The binding site on the BSD domain-containing protein of Effrenium voratum posed a problem of mixed chemistry. Its helices displayed leucine, isoleucine and alanine among polar and charged side chains, beside a proline-rich loop bearing a glutamate. A binder had to cover the nonpolar surface while accommodating groups that are costly to remove from water.

Target sequence: MGASPSAGTELPSLDAAGRARLRRIEPWTEIVRKVQRMGGSQEELGEEEVLRVFAAAEPGIQALAESPGEFMKNCPPAGPENSAAVLPSWAETLLEQQPGLKETRFRLVPAKLREEDFWDRYFAAVFHIIQLELQESAG

Starting minibinder, 65 residues: MSAATRARRLFRRMLRQRIRNYERKYGRKPTPEQRREFEEAYSGIYEFLKRLLEEKEERRRRRRQ

A model of the two together, with the target as the first chain:
């Protein structure tokens, strides 16, 4: 049962509504903000900007891995010099959200790529798309 | 401000960062052959980003209804 929440004791918080919207697109909120920090920004993006950046980036991100062939073309090796700090939970959640990515991974790992290599390539390409959209929104 | 110009700028930035990271790790510049290999490896993502930017321009025109 809902506790009696106070029937209008306080005005609704815009922060609370904003946080609810950002949670609905997790892990993308964390990913977008991480890419922003990697670019050296001192200020964190607001709720509207995170949502706008993700909405703009999502079609490109989905297209990255529509098939094994597209993945291999669009997601080059990150290089031994790069180290992408990604959370394992991100990969797990993205596989559930994106059937095309799940199928592509199934066909490539382990036959053509090691598990770690697949995710390093994928997130490097994802970061590039998000960097592009962050620059577009900053203008 | 064209999509092609923006994509080319991004490509050059990515390539420069790749070369810088190579130099930091190995203490020398990549050979001309290695540089061409980096360029070819990144050509796929370059064409992909260019296409994305072109699609964004096309959608802006269509929003004029």
């Amino acid at each position: 049962m809902g506790a009696s929440p106070s029937a209008g004791t306080e005005l609704p918080s815009l922060d609370a509504a904003g946080r609810a919207r950002l949670r609905r697109i997790e892990p993308w909120t964390e990913i977008v903000r991480k890419v922003q920090r990697m670019g050296g920004s001192q200020e964190e993006l607001g709720e509207e900007e995170v949502l706008r950046v993700f909405a703009a980036a999502e079609p490109g991100i989905q297209a990255l891995a529509e098939s094994p062939g597209e993945f291999m073309k669009n997601c080059p090796p990150a290089g031994p010099e790069n180290s992408a700090a990604v959370l394992p939970s991100w990969a797990e959640t993205l596989l559930e959200q994106q059937p095309g990515l799940k199928e592509t991974r199934f066909r490539l790992v382990p036959a053509k790529l090691r598990e770690e290599d697949f995710w390093d390539r994928y997130f490097a390409a994802v970061f590039h798309i998000i960097q592009l959209e962050l620059q577009e929104s900053a203008g | 401000m064209s999509a092609a110009t923006r994509a080319r700028r991004l490509f050059r930035r990515m390539l420069r960062q790749r070369i810088r990271n190579y130099e930091r790790k190995y203490g020398r510049k990549p050979t001309p052959e290695q540089r061409r290999e980096f360029e070819e490896a990144y050509s796929g993502i370059y064409e992909f980003l260019k296409r994305l930017l072109e699609e964004k321009e096309e959608r802006r025109r269509r929003r004029r209804q």

All complexes were modelled, so the structures and binding outcomes were predictions rather than measurements. Each variant was made from the baseline, the best design up to that point, and compared with it. Substituted positions always belong to the binder.

## Arg60Met

Arg60, on the binder's second helix, formed a salt bridge with target Glu136. The predicted effect of Arg60Met on binding was negative. The variant could not be placed reliably, but a neutral methionine would presumably have forfeited the charge pairing.

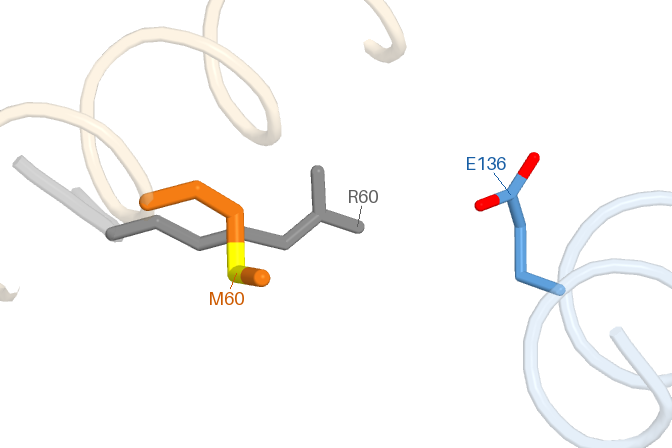
Arg60Met beside target Glu136, with the old side chain gray, the new one orange and target residues blue. Here and below, any dashes link polar atoms that lie close in one sampled model; the text counts only contacts that most of the models share.

## Leu10Ile and Leu53Met

Leu10, on the first helix, and Leu53, on the second, both rested against target Leu132. Versus the baseline, the Leu10Ile and Leu53Met variant was predicted to be the weaker binder. Its placement was uncertain. Both substitutions preserved hydrophobicity, which suggested that shape also mattered here.

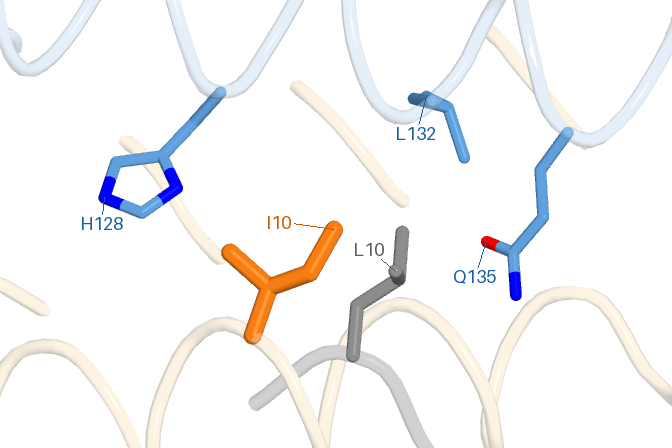
Leu10Ile with target His128, Leu132 and Gln135.

## Arg18Leu and Gly44Lys

Arg18, on the first helix, made a salt bridge to Glu81 in the target loop, while Gly44, on the second, grazed target Lys73 and Asn74. With Arg18Leu and Gly44Lys applied, binding was expected to weaken. No dependable complex emerged; either the lost charge pair or repulsion between lysines could have contributed.

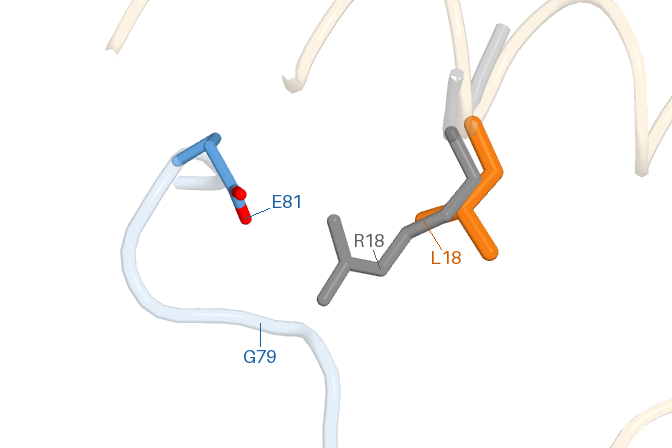
Arg18Leu, overlaid on the earlier design's pose, with target Gly79 and Glu81.

## Lys25Phe and Lys56Asn

Lys25 lay against target Glu81, and Lys56 formed a salt bridge with target Glu133. Together, Lys25Phe and Lys56Asn pushed predicted binding downward. The geometry was unresolved, although removing two positive charges near glutamates plausibly reduced electrostatic attraction.

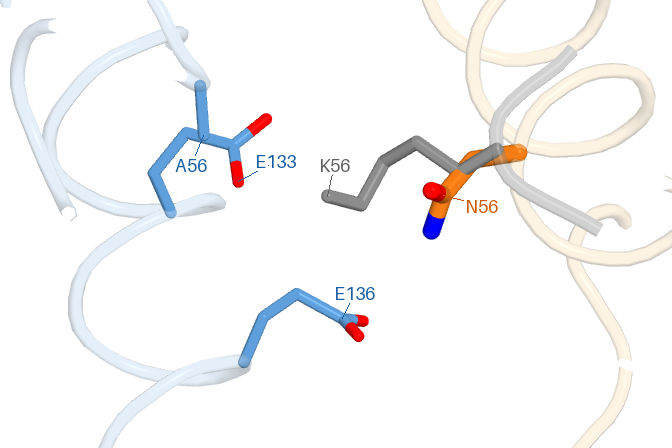
Lys56Asn, overlaid on the earlier design's pose, with target Ala56, Glu133 and Glu136.

## Met14Arg and Gly44Ser

Met14 contacted target His128, and Gly44 sat at the fringe of target Lys73 and Asn74. For Met14Arg with Gly44Ser, the prediction was weakened binding relative to the baseline. New contacts could not be assigned. Arginine may have covered the histidine ring less well, or serine may have crowded its neighbours.

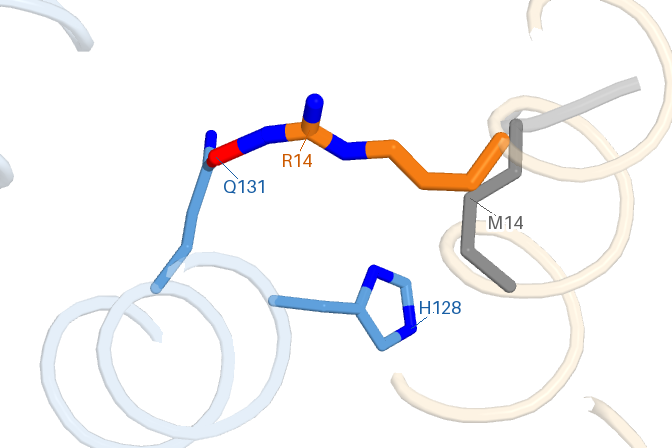
Met14Arg with target His128 and Gln131.

## Leu10Phe and Asn21Ala

Leu10 leaned on target Leu132, whereas Asn21, further along the first helix, only brushed target Glu81 and Asn82. In silico, Leu10Phe with Asn21Ala raised affinity greatly, and this variant replaced the starting design as the baseline.

Phe10 spanned target His128, Gln131 and Leu132, and Ala21 met target Pro80. Binder Arg18 and Leu53 also gained contacts with target Gly79 and Glu136, respectively. The broad ring probably covered more of the target helix, while alanine may have let the loop approach, but their contributions were not separated.

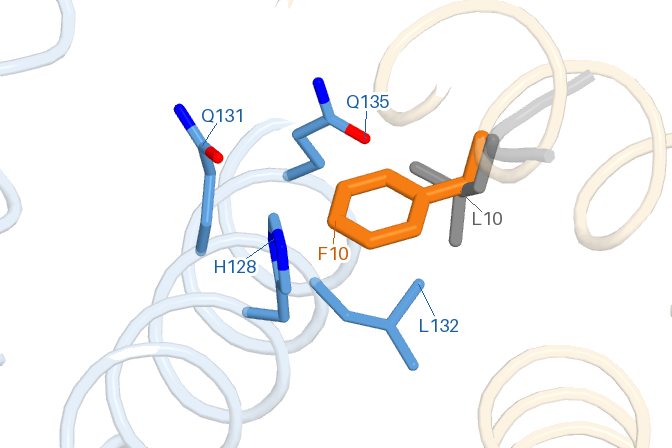
Leu10Phe with target His128, Gln131, Leu132 and Gln135.

## Phe10Trp and Arg24Asn

Phe10Trp enlarged the ring lying on target His128, Gln131 and Leu132, and Arg24Asn removed a charge in marginal contact with target Glu81. The computed effect on binding was strongly negative. No trustworthy arrangement was found, possibly because the indole was too bulky for this patch.

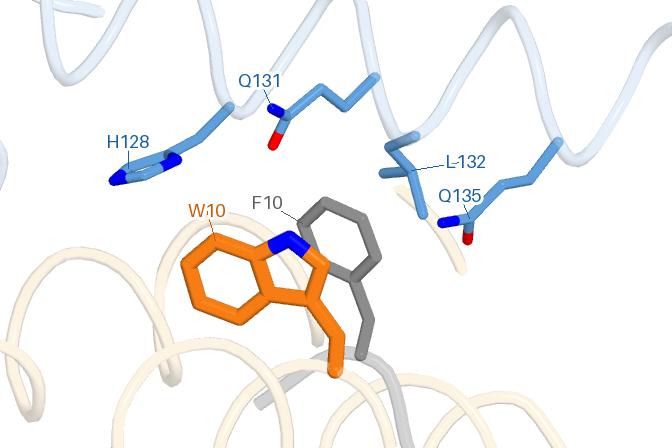
Phe10Trp with target His128, Gln131, Leu132 and Gln135.

## Phe10Trp and Leu52Tyr

The same Phe10Trp substitution was next paired with Leu52Tyr, at a second-helix residue that covered target Gly60. This variant was predicted to be a much weaker binder than the baseline, and its position was again undefined. The shared tryptophan was the likeliest common cause, although it was never tested alone.

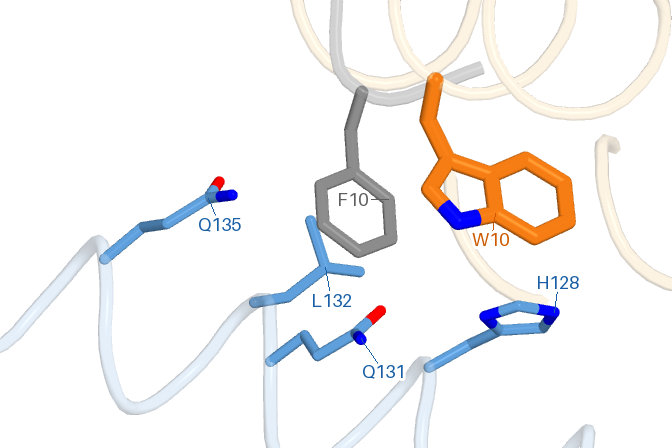
Phe10Trp among target His128, Gln131, Leu132 and Gln135.

## Gln17Thr

Gln17, on the first helix, made only glancing contact with target Glu81, His128 and Gln131. With Gln17Thr applied, binding was expected to remain about the same, and the substitution was not retained. Thr17 settled against target Glu81, while binder Arg51 came close to the like-charged target Lys73. A small packing gain may have been offset by repulsion.

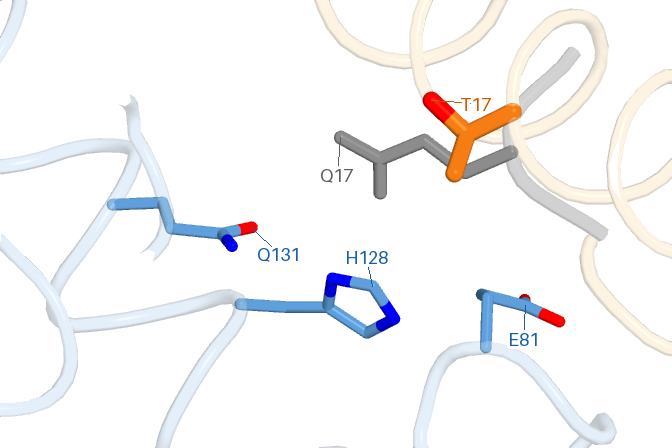
Gln17Thr with target Glu81, His128 and Gln131.

## Phe10Gln and Arg13Glu

Phe10 covered target His128, Gln131 and Leu132, and Arg13, one turn away, just reached target Gln135. Phe10Gln and Arg13Glu drove predicted binding sharply downward. Gln10 merely skimmed target His128, Gln131 and Gln135, and Glu13 found no lasting partner. The loss of nonpolar cover over target Leu132 was a likely cost, perhaps compounded by adding negative charge near an acidic surface.

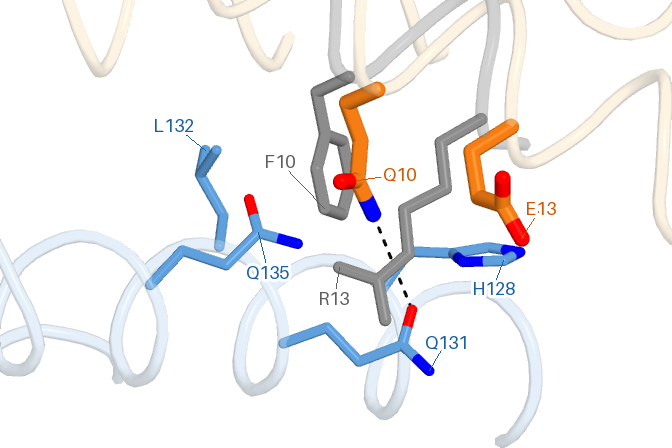
Phe10Gln and Arg13Glu with target His128, Gln131, Leu132 and Gln135.

## Arg13Tyr and Ile45Tyr

Arg13 lightly touched target Gln135, while Ile45, on the second helix, nestled among target Asn74, Pro76, Ala125 and His128. For Arg13Tyr with Ile45Tyr, the prediction was greatly weakened binding. The model gave no reliable contacts, but tyrosine may have been too large for the space that isoleucine had occupied.

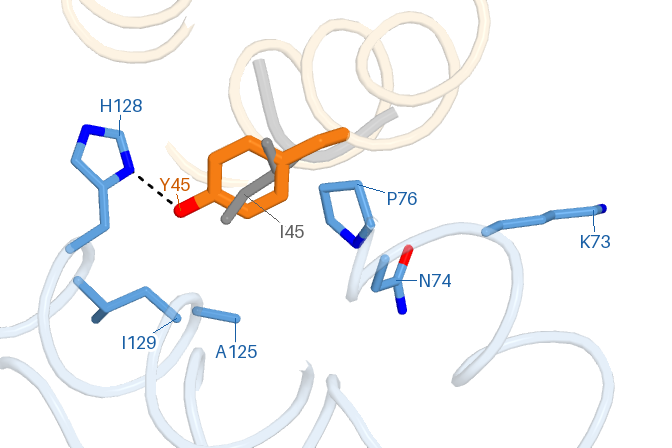
Ile45Tyr with target Lys73, Asn74, Pro76, Ala125, His128 and Ile129.

## Ile45His

Ile45His alone placed a polar ring where isoleucine had met target Asn74, Pro76, Ala125 and His128. In silico, it lowered affinity substantially. His45 still contacted target Pro76, Ala125 and His128, and formed hydrogen bonds to that histidine and the Asn74 backbone, but binder Leu53 lost its hold on target Leu132 and Glu136. The new bonds apparently did not repay the burial of polar atoms and the lost packing.

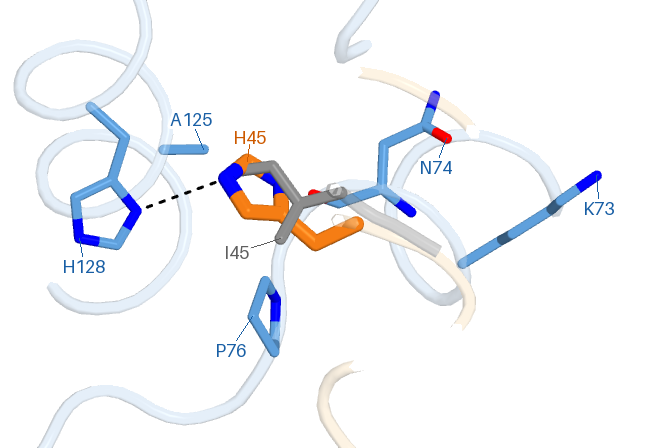
Ile45His with target Lys73, Asn74, Pro76, Ala125 and His128.

## Ile45Val and Lys56Ala

Ile45Val shortened the side chain in the same pocket, and Lys56Ala removed the salt bridge to target Glu133. The modelled effect on binding was strongly negative. Without a credible complex, an underfilled pocket and the missing charge both remained possible explanations.

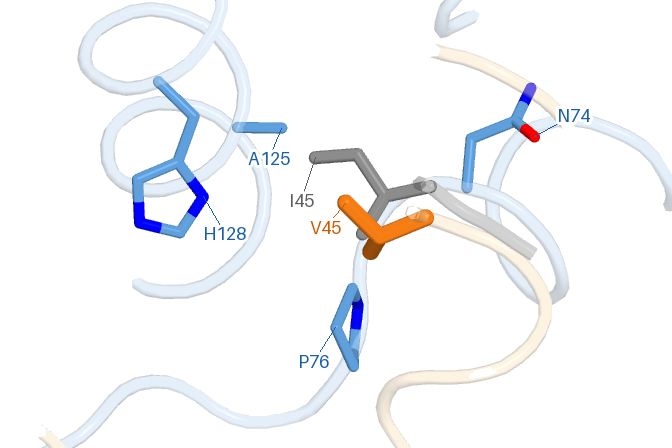
Ile45Val with target Asn74, Pro76, Ala125 and His128.

## Lys25His

In the current baseline, Lys25 on the first helix had no persistent contact with the target. The Lys25His variant was predicted to be the stronger binder and became the new baseline.

His25 lay against target Glu81. Binder Arg18 left target Gly79, gaining packing and a salt bridge with Glu81 and a hydrogen bond to the backbone of target Ala78. The improvement belonged to this single substitution, and may have arisen partly because the compact ring helped seat the loop against the arginine.

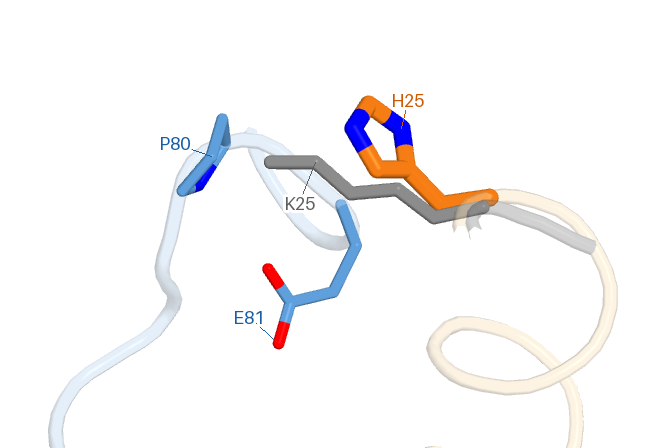
Lys25His with target Pro80 and Glu81.

## Arg13Tyr and Ile45Val

Arg13 now formed a hydrogen bond to target Gln135, and Ile45 still met target Asn74, Pro76, Ala125 and His128. Arg13Tyr and Ile45Val pushed computed binding far downward. Tyr13 only grazed target Gln131 and Gln135, and Val45 kept target Asn74 and Pro76 but lost Ala125 and His128. Binder Arg18 also lost its backbone hydrogen bond and its packing against the loop. Valine seemed too short to span the pocket, although tyrosine may have shared the cost.

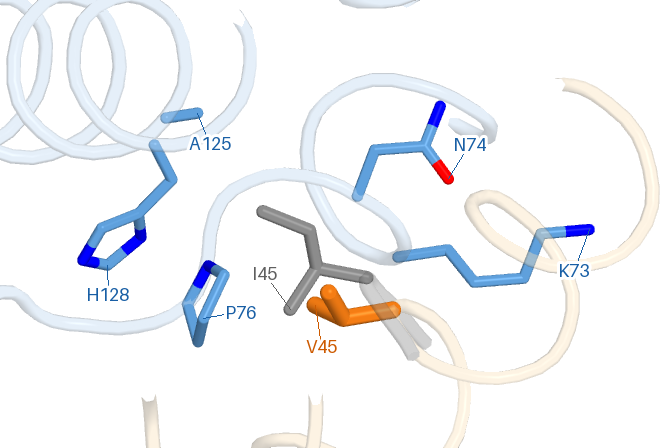
Ile45Val with target Lys73, Asn74, Pro76, Ala125 and His128.

## Tyr42Phe and Phe48Glu

On the second helix, Tyr42 touched target Pro76, and Phe48 lodged among target Gly60, Ala63, Leu64, Asn74 and Ile129. For Tyr42Phe with Phe48Glu, the prediction was much weaker binding. The binder's orientation was uncertain. Putting a carboxylate in a largely nonpolar pocket was probably more damaging than removing a hydroxyl.

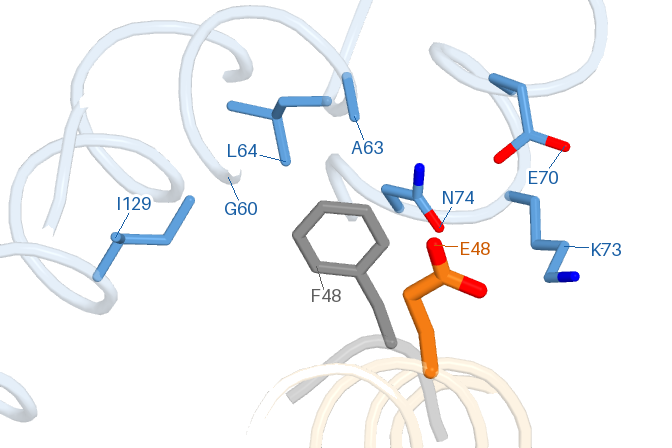
Phe48Glu, overlaid on the earlier design's pose, with target residues including Gly60, Ala63, Leu64, Asn74 and Ile129.

## Ile45Arg

Ile45Arg introduced a long, charged side chain where isoleucine had bridged target Pro76 and Ala125. In silico, affinity fell steeply. No convincing binding mode remained, consistent with a pocket that tolerated the added length or charge poorly.

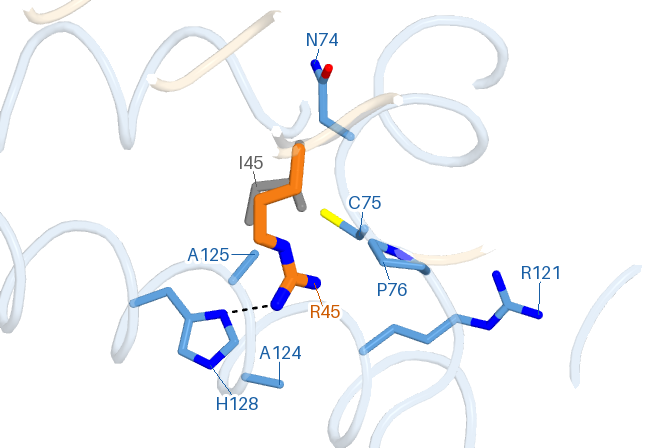
Ile45Arg with target residues including Asn74, Pro76, Arg121, Ala125 and His128.

## Phe10Val and Ala21Asn

Phe10 at this stage covered target His128, Gln131, Leu132 and Gln135, and Ala21 abutted target Asn82. The predicted effect of Phe10Val with the reversion Ala21Asn was strongly negative. Val10 scarcely reached target Leu132, and Asn21 only brushed target Glu81. Binder Arg18 lost packing with target Glu81 and Asn82, as did binder Leu53 with target Glu136, suggesting a loosening that extended to both helices.

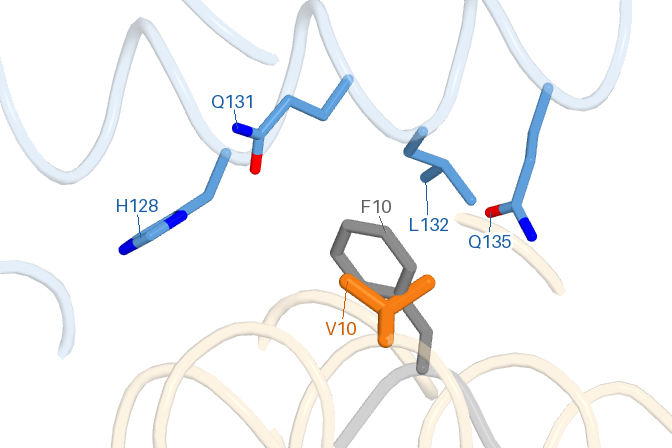
Phe10Val with target His128, Gln131, Leu132 and Gln135.

## Arg13Met and Ile45Leu

Arg13Met replaced the hydrogen-bond donor to target Gln135, and Ile45Leu moved the branch point of the side chain among target Asn74, Pro76, Ala125 and His128. Versus the baseline, this variant was predicted to be the stronger binder, and both substitutions were kept. Met13 lay along target Gln131, and Leu45 retained all of isoleucine's partners except Asn74. Leucine probably preserved the nonpolar volume that suited the pocket while methionine added packing, but neither could be credited alone.

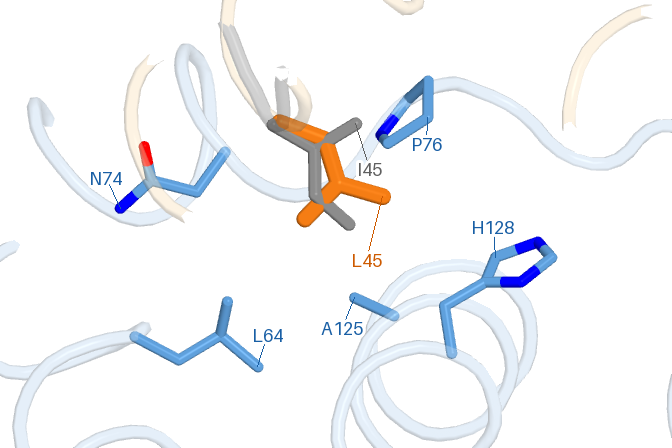
Ile45Leu with target Leu64, Asn74, Pro76, Ala125 and His128.

## Interface requirements

The best design carried Leu10Phe, Arg13Met, Asn21Ala, Lys25His and Ile45Leu. Its interface was modelled with confidence, and it was predicted to bind far better than the starting design.

Final sequence: MSAATRARRFFRMMLRQRIRAYERHYGRKPTPEQRREFEEAYSGLYEFLKRLLEEKEERRRRRRQ

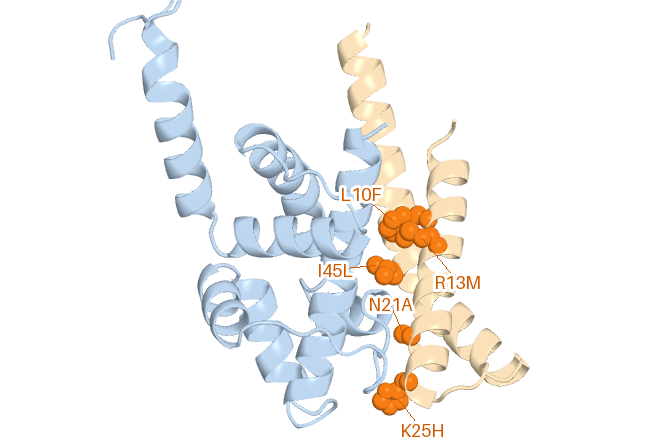
The final complex, with the target pale blue, the binder pale orange and side chains that differ from the start as orange spheres.

The predictions favored a hydrophobic core of carefully sized side chains. Phenylalanine suited binder position 10, over target His128 and Leu132, and position 48, against target Leu64 and Ile129. Position 45 called for leucine or isoleucine between target Pro76 and Ala125. Binder Met13, Met14, Tyr42, Leu49, Leu52 and Leu53 extended this packing.

At the target loop, the models favored binder Arg18 and His25 against Glu81, with a small residue at position 21. They also supported keeping basic residues at binder positions 6, 56 and 60, near target Glu133 and Glu136, although Arg6 was never varied and the Arg60 salt bridge was absent from the final model.

The predictions argued against histidine or arginine at position 45 and methionine at 60, each tested alone. On the less direct evidence of paired substitutions, they also disfavored valine or tyrosine at 45, glutamate at 48, and tryptophan, glutamine or β-branched side chains at 10.